Researcher: The target is a DUF5659 domain-containing protein from Blautia: MQKKFQKAGLIKMNDLKLNKELYKYEDIILVTKVFSHLALIEVEEDNNYWKCRFKNCRYNTEQTELEFENYLIDYINSKGRKNDHL

The starting antibody Fv, with heavy (HC) and light (LC) chains each numbered sequentially, is: VH: QVQLVQSGAEVKKPGSSVKVSCKASGGRFRIYPVSWVRQAPGQGLEWMGGIYPRFGAANYAQKFQGRVTITADESTSTAYMELSSLRSEDTAVYYCARKDPEIDLETDEAYESPWIWGQGTTVTVSS VL: QSALTQPASVSASPGQSITISCTGTSSNIGGGHSVSWYQQHPGKAPKLLIFDDSKRASGVSHRFSGSKSGNTASLTISGLQAEDEADYYCASETDSDTIVFGTGTKVTVL

A model of the two together, with the target as the first chain:
Amino acid sequence: MQKKFQKAGLIKMNDLKLNKELYKYEDIILVTKVFSHLALIEVEEDNNYWKCRFKNCRYNTEQTELEFENYLIDYINSKGRKNDHL
Amino acid sequence: QVQLVQSGAEVKKPGSSVKVSCKASGGRFRIYPVSWVRQAPGQGLEWMGGIYPRFGAANYAQKFQGRVTITADESTSTAYMELSSLRSEDTAVYYCARKDPEIDLETDEAYESPWIWGQGTTVTVSS
Amino acid sequence: QSALTQPASVSASPGQSITISCTGTSSNIGGGHSVSWYQQHPGKAPKLLIFDDSKRASGVSHRFSGSKSGNTASLTISGLQAEDEADYYCASETDSDTIVFGTGTKVTVL
């Protein structure tokens, strides 16, 4: 499963910010494991956000962040979680 | 469960090209790899290359570099493998395969999935 | 990419156990990458037996087991039956995001 990713010569590191009121840490960490073939994703706590730093992305970073967030939303919805988070 | 359905058998002349399709049903096609594997009569399994459909990035085995093109069409959930400059030794069964790492909704755990294989496409190259 | 090394053939009598070795390198099996095993009868497509080193695919008999240590993976078939006569292939993922197959082993039931 583990794959080496080559850093580009000039790297733009974009943090994906996930509102702590909408997203749980454990859900985020689980999805980072699914995406391990695409990026090394480090999660840091901020006052209002979970900050997800995408490192060593195999492909376009911004697209990877989009797909990660889409997967996370789909996962949360699949668990049947509803109004309790809004 | 993902199912992979490949296009039908082909008979080709040397020097021509063949394009085999692999349509996926179920699962997320976009970010998981699709691989192509072949097996000539009496020979072992041979990986040709693969693609991550969403990113459009293909990776090829060195033996096939320059002769194989692997593509994907997200709108139809279909991957393609095109092999050019066909020779008699390209006579083989060609398989697509896909792996879908997922989260198990009952256990909330990430898991490795097995590679799911298509039914195979026989390509015969003869004079 | 060199193929994973398997014995060309193995034979045993019904009811015996056999083990098929599959030896790679630190860039594949030895690097902690997942190993799978396939069974192939003549004229038929390969059938997955084992994935993730030791997990049996759905519907596969408990007579088949897989293990991995260092650079070597092993498939064991216990209680050998006539229908187990087939070709067997290992496969491993690699550090290069490729897949490498073993050379194949013909199992003969005597």
């Amino acid at each position: 499963m583990q794959k080496k990713f080559q850093k580009a010569g000039l790297i733009k590191m974009n943090d994906l910010k996930l509102n702590k009121e909408l997203y749980k840490y454990e859900d985020i960490i689980l999805v980072t494991k699914v995406f391990s073939h695409l990026a090394l994703i480090e999660v840091e706590e901020d006052n209002n956000y979970w900050k997800c730093r995408f490192k060593n992305c195999r492909y376009n970073t911004e697209q990877t962040e989009l797909e990660f967030e889409n997967y996370l939303i789909d996962y949360i919805n699949s668990k049947g979680r509803k109004n309790d988070h809004l | 469960q993902v199912q992979l359905v490949q296009s039908g058998a082909e008979v080709k002349k040397p020097g021509s090209s063949v394009k085999v399709s692999c349509k996926a049903s179920g699962g997320r096609f976009r970010i998981y790899p699709v691989s192509w594997v072949r097996q000539a009569p009496g020979q072992g399994l041979e990986w040709m290359g693969g693609i991550y459909p969403r990113f459009g990035a293909a990776n090829y085995a060195q033996k096939f570099q320059g002769r194989v093109t692997i593509t994907a069409d997200e709108s139809t959930s279909t991957a393609y493998m095109e092999l050019s400059s066909l020779r008699s030794e390209d006579t083989a069964v060609y398989y697509c395969a896909r792996k879908d790492p997922e989260i198990d909704l009952e256990t909330d755990e990430a898991y490795e999935s097995p590679w799911i294989w298509g039914q195979g496409t026989t390509v015969t190259v003869s004079s | 990419q060199s193929a994973l090394t398997q014995p060309a053939s193995v034979s045993a009598s019904p009811g015996q156990s056999i083990t098929i070795s599959c030896t790679g390198t630190s860039s594949n099996i030895g690097g902690g990458h997942s190993v799978s095993w396939y069974q192939q009868h003549p004229g038929k497509a390969p059938k997955l037996l084992i994935f993730d080193d030791s997990k049996r695919a759905s519907g596969v008999s408990h007579r088949f087991s897989g293990s991995k240590s260092g650079n070597t993976a092993s498939l064991t078939i216990s209680g050998l039956q006539a229908e187990d006569e087939a070709d067997y292939y290992c496969a491993s993922e690699t550090d290069s995001d490729t897949i490498v197959f073993g050379t194949g082993t013909k199992v003969t039931v005597l």

Modeller: Every structure and outcome here is computed rather than measured, with effects on binding inferred from the interfaces of predicted complexes.

Researcher: What does LC D97F, in CDR-L3, do?

Modeller: It ranks level with the start, which remains the incumbent. Phenylalanine still lies against target R58 but cannot keep aspartate's salt bridge, suggesting that this charge pair is dispensable.

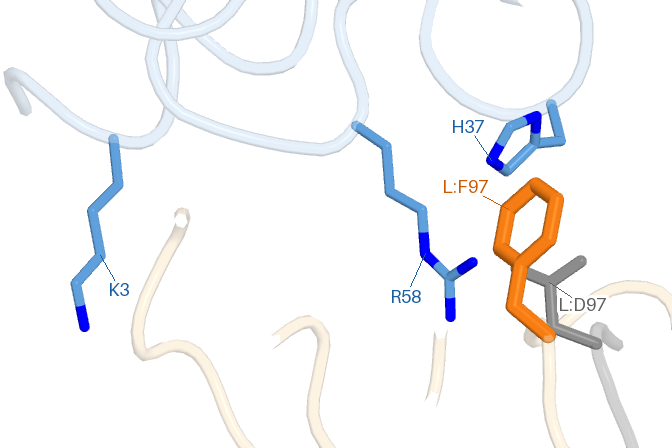
LC D97F near target K3, H37 and R58, with the old side chain gray, the new one orange and target residues blue. In every panel, a dashed line is a polar contact in that particular model; a bond that most other predictions lack is treated as absent in the text.

Researcher: And HC R28K, in CDR-H1?

Modeller: It scores about the same and is dropped. Arginine rests on target Y71 and pairs with target D74. Lysine keeps the charge, but its placement is too uncertain to interpret.

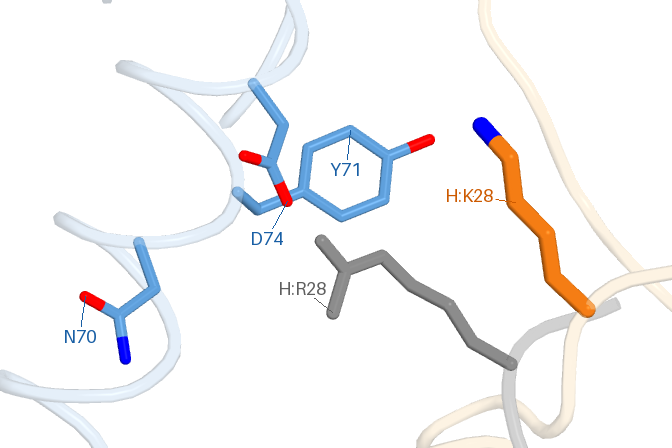
HC R28K near target N70, Y71 and D74.

Researcher: What about LC D97W?

Modeller: Another tie, so the incumbent stands. Tryptophan covers target H37 as well as R58 but gives up the salt bridge. Added surface may offset lost polar contacts here and elsewhere.

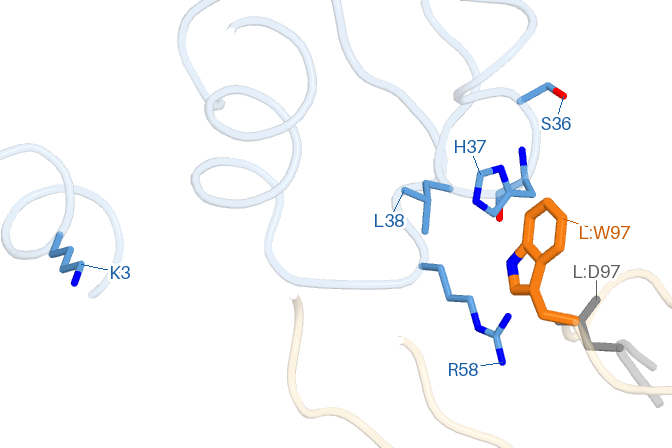
LC D97W near target H37, L38 and R58.

Researcher: How does HC D108E fare in CDR-H3?

Modeller: The ranking hardly moves, and aspartate stays. It hydrogen-bonds to target Y75; the model cannot say reliably whether the longer glutamate does too.

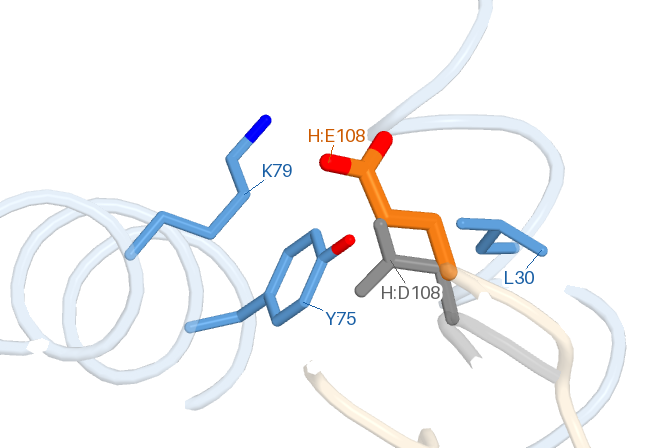
HC D108E near target L30, Y75 and K79.

Researcher: Suppose HC Y32D in CDR-H1 accompanies HC E102D in CDR-H3?

Modeller: That mutant scores above the start and becomes the incumbent. HC Y32 only grazes target Y71, whereas aspartate there hydrogen-bonds to target H37. The shorter acid at HC 102 keeps its bond to target Y71. The pose shifts and HC R30 loses its salt bridge to target E67, but this comparison cannot apportion credit.

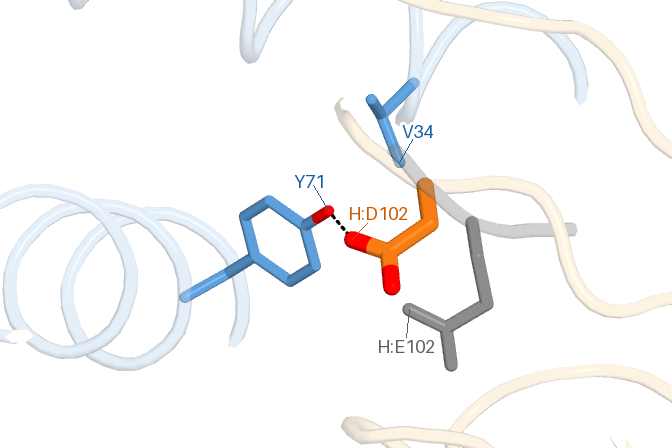
HC E102D near target V34 and Y71.

Researcher: What about HC Y52F in CDR-H2 with HC I103V in CDR-H3?

Modeller: A predicted loss. In the incumbent, HC Y52 lies against target Q2, H37, L38 and Y59 and hydrogen-bonds to R58, while HC I103 fills a hydrophobic patch of target L30, V31, V34, Y71 and Y75. Removing a hydroxyl or a methyl group could matter, but neither new residue is placed with confidence.

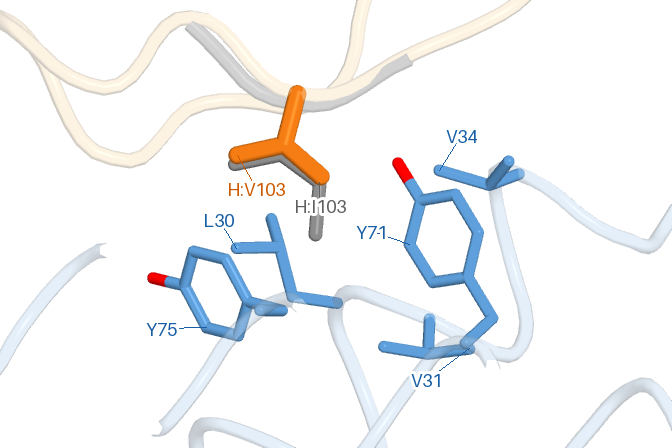
HC I103V near target L30, V31, V34, Y71 and Y75.

Researcher: And HC I103F with LC D97W?

Modeller: This ranks lower, with no dependable geometry. LC D97 contacts target Q2 in the incumbent. Since LC D97W alone is neutral in the starting design, suspicion falls on phenylalanine, whose ring may fit isoleucine's patch poorly.

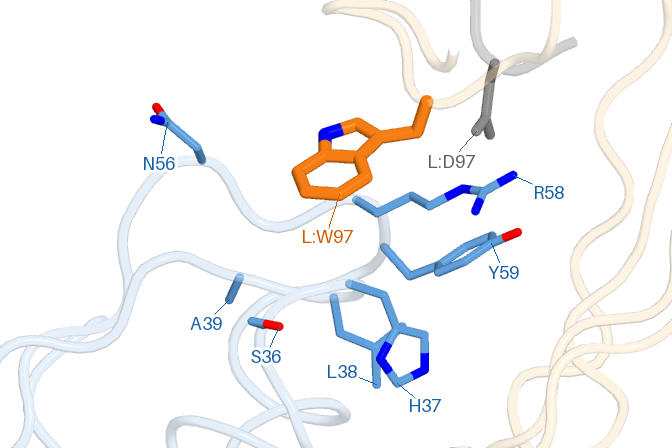
LC D97W near target H37, R58 and Y59.

Researcher: What happens when HC Y52F comes with HC S35A, in CDR-H1?

Modeller: The mutant ties and is not kept. Neither residue at HC 35 steadily touches the target. HC F52 retains target L38 and Y59 but loses the other contacts, including the hydrogen bond. That tolerance points to HC I103V as the likelier cause of the earlier loss.

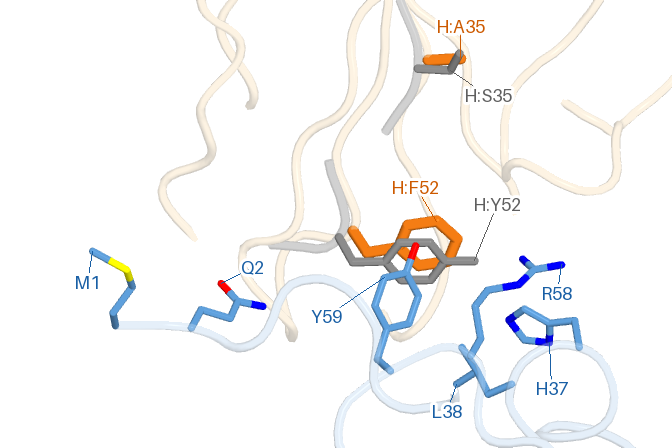
HC Y52F and S35A, with target H37, L38, R58 and Y59.

Researcher: How about HC F55L in CDR-H2 plus LC E93I in CDR-L3?

Modeller: They score alongside the incumbent, which stays. Leucine keeps target Y59 and Q63 and trades T64 for L38, so a nonaromatic hydrophobe seems adequate. LC 93 loses a glancing contact with target R58, and HC D32 loses its bond to target H37.

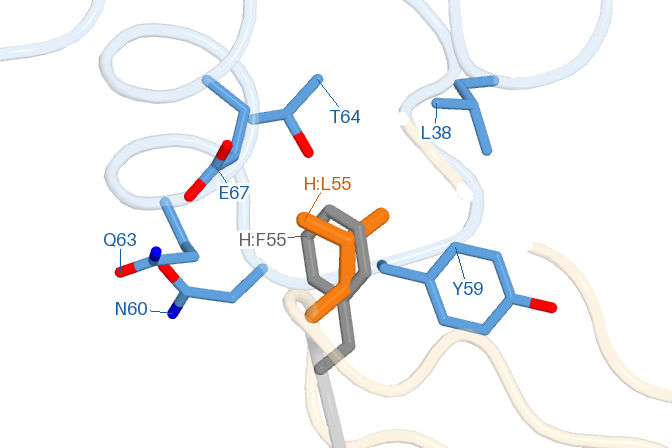
HC F55L near target L38, Y59, Q63 and T64.

Researcher: What does the reversion HC D32Y do?

Modeller: It ranks higher and becomes the incumbent. The hydrogen bond to target H37 disappears and tyrosine makes no lasting contact, so the contacts do not explain this. Only HC E102D now separates the design from the start, which isolates that change as a predicted gain.

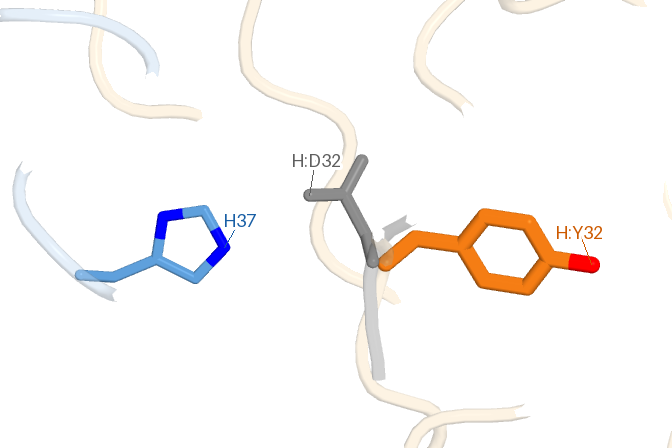
HC D32Y with target H37.

Researcher: And HC I103Y with HC L105I, both in CDR-H3?

Modeller: They score below the incumbent. Tyrosine gains a hydrogen bond to target S78 but loses V31, V34 and the backbone bond to Y71. Leucine at HC 105 leans on target Y75 and S78, whereas isoleucine merely brushes S78 and K82. Poorer packing at either position could be responsible.

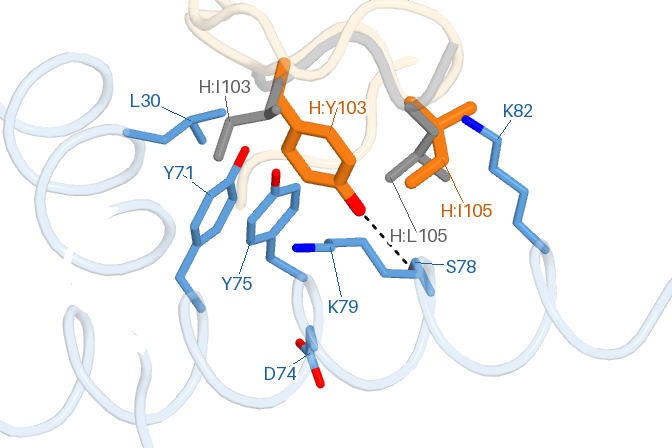
HC I103Y and L105I near target L30, Y71, Y75, S78 and K82.

Researcher: What about HC D102G?

Modeller: No clear difference, so aspartate stays. Target Y71 loses its hydrogen bonds to both HC 102 and the HC I103 backbone. Perhaps the benefit of HC E102D lies more in removing the longer glutamate than in those bonds.

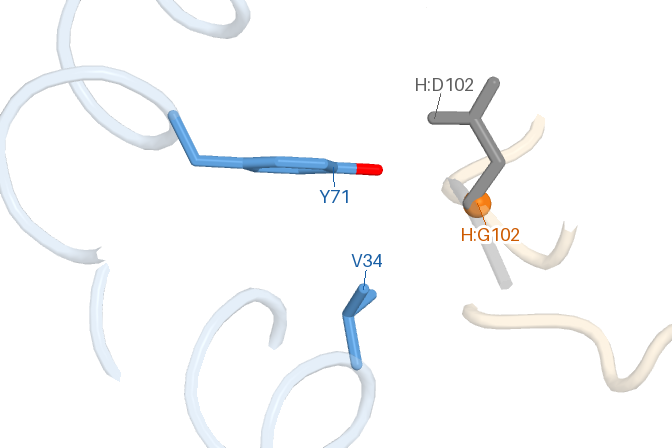
HC D102G near target V34 and Y71.

Researcher: How does HC Y52T with HC I103L rank?

Modeller: Lower than the incumbent. Threonine hydrogen-bonds to target Y59 but leaves H37, L38 and R58. Leucine loses target V31 and the backbone bond to Y71, and the pose moves. Either the missing ring or the altered branching may be at fault.

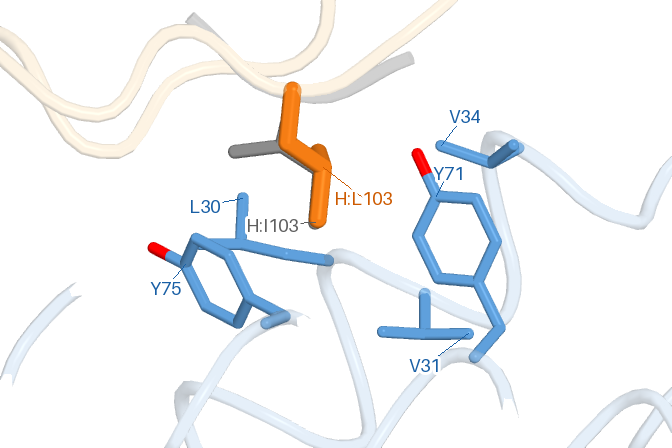
HC I103L near target L30, V31, V34, Y71 and Y75.

Researcher: What comes of HC P101W in CDR-H3 with LC H33Y in CDR-L1?

Modeller: A large predicted gain, and both are carried forward. Proline only skims target V34, H37 and Y71, while tryptophan settles against H37. Tyrosine reaches target K3, where histidine has no stable contact. HC R54 also gains a backbone hydrogen bond to target Q63, though HC I31 and Y52 shed some packing. Broad rings plausibly suit the target's imidazole and lysine's aliphatic stem, but their contributions cannot be separated.

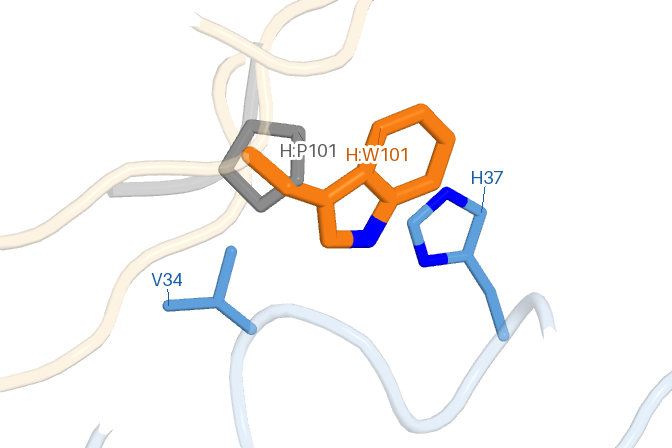
HC P101W near target V34 and H37.

Researcher: And HC F29W, in CDR-H1, with HC L105V?

Modeller: That mutant ranks lower. Tryptophan meets target Y71 and D74 as phenylalanine does, although HC R28 loses its salt bridge to target D74. Valine gives up target Y75, S78 and a backbone bond to K82. Its shorter reach is a plausible, unproven cause.

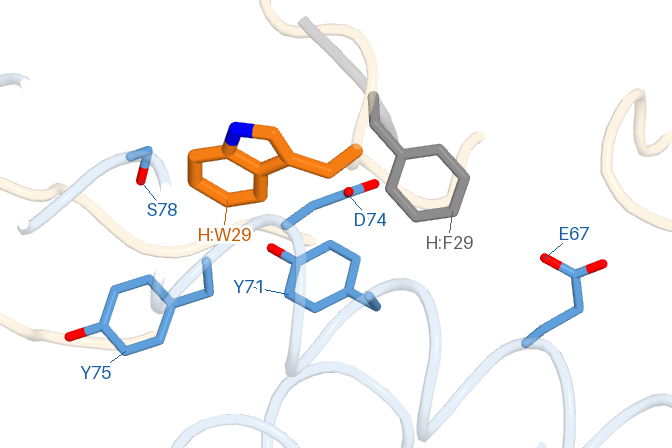
HC F29W near target Y71 and D74.

Researcher: What about LC A57P, in CDR-L2?

Modeller: It scores level and is set aside. Neither residue engages the target consistently.

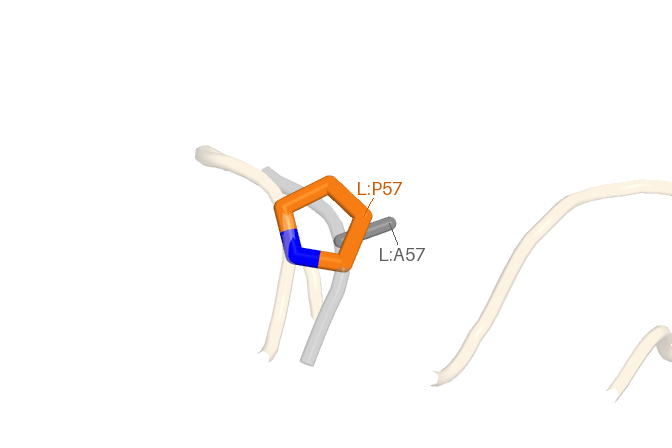
LC A57P, with no target residue close enough to draw.

Researcher: How do HC F29S and LC D97G fare together?

Modeller: About even, leaving the incumbent in place. Serine loses target Y71 and D74, and glycine loses the salt bridge to target R58. There may be compensation: HC R30 replaces HC R28 as the partner of target D74, and HC I31 picks up target V34.

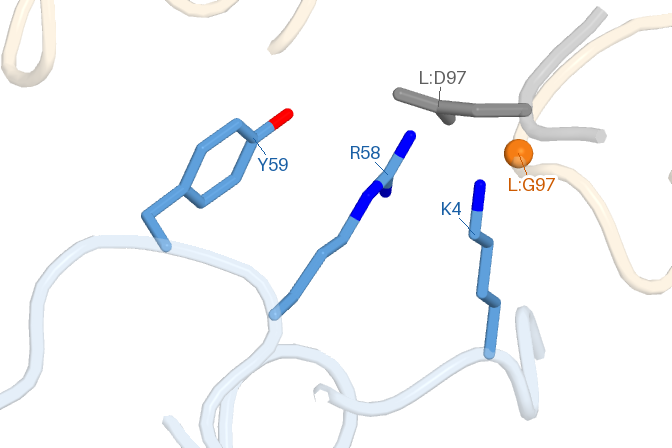
LC D97G with target K4, R58 and Y59.

Researcher: And HC I31L with HC P33I, both in CDR-H1?

Modeller: This mutant scores above the incumbent and replaces it. Leucine keeps target F35 and adds Y71, possibly spanning the two rings better. HC 33 has no persistent contact before or after, but replacing proline could alter the loop, so neither change gets sole credit.

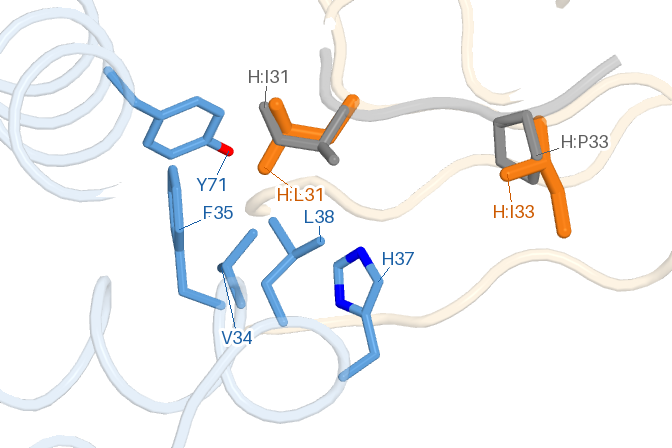
HC I31L and P33I, with target F35, H37 and Y71.

Researcher: Which design is best overall?

Modeller: That one, which ranks far higher than the start and has a confidently predicted interface. It carries HC I31L, P33I, P101W and E102D, plus LC H33Y: VH: QVQLVQSGAEVKKPGSSVKVSCKASGGRFRLYIVSWVRQAPGQGLEWMGGIYPRFGAANYAQKFQGRVTITADESTSTAYMELSSLRSEDTAVYYCARKDWDIDLETDEAYESPWIWGQGTTVTVSS VL: QSALTQPASVSASPGQSITISCTGTSSNIGGGYSVSWYQQHPGKAPKLLIFDDSKRASGVSHRFSGSKSGNTASLTISGLQAEDEADYYCASETDSDTIVFGTGTKVTVL

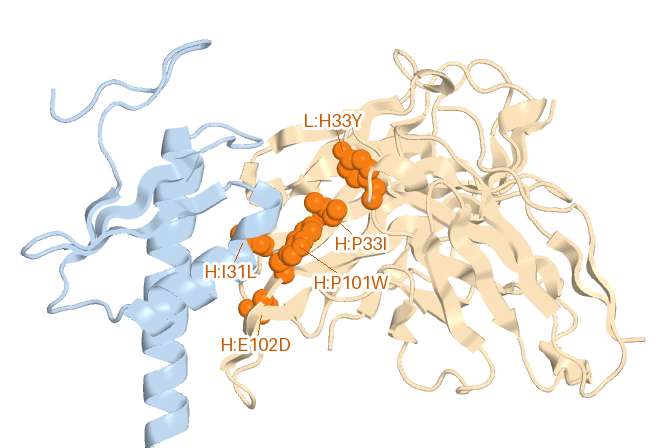
The final complex, with the target pale blue, the binder pale orange and side chains that differ from the start as orange spheres.

Researcher: So what does this target want from a binder?

Modeller: The predictions favor closely fitting aliphatic side chains against its helices: HC I103 on target L30, V34, Y71 and Y75, HC L105 on target Y75 and S78, and HC L31, accompanied by HC I33, on target F35 and Y71. Around target H37, L38 and Y59 they favor an aromatic at HC 52, a hydrophobe at HC 55, and HC W101 in combination with LC Y33.

Among polar residues, aspartate ranks above glutamate at HC 102, though glycine does about as well. HC R54 pairs with target E67 and HC D108 bonds to target Y75, but the need for those contacts is not established. The salt bridge from LC D97 to target R58 appears optional.

The predictions argue against aspartate at HC 32 and against reshaping HC I103 or L105. Every mutant altering either of those two scores lower, although each also carries a second change.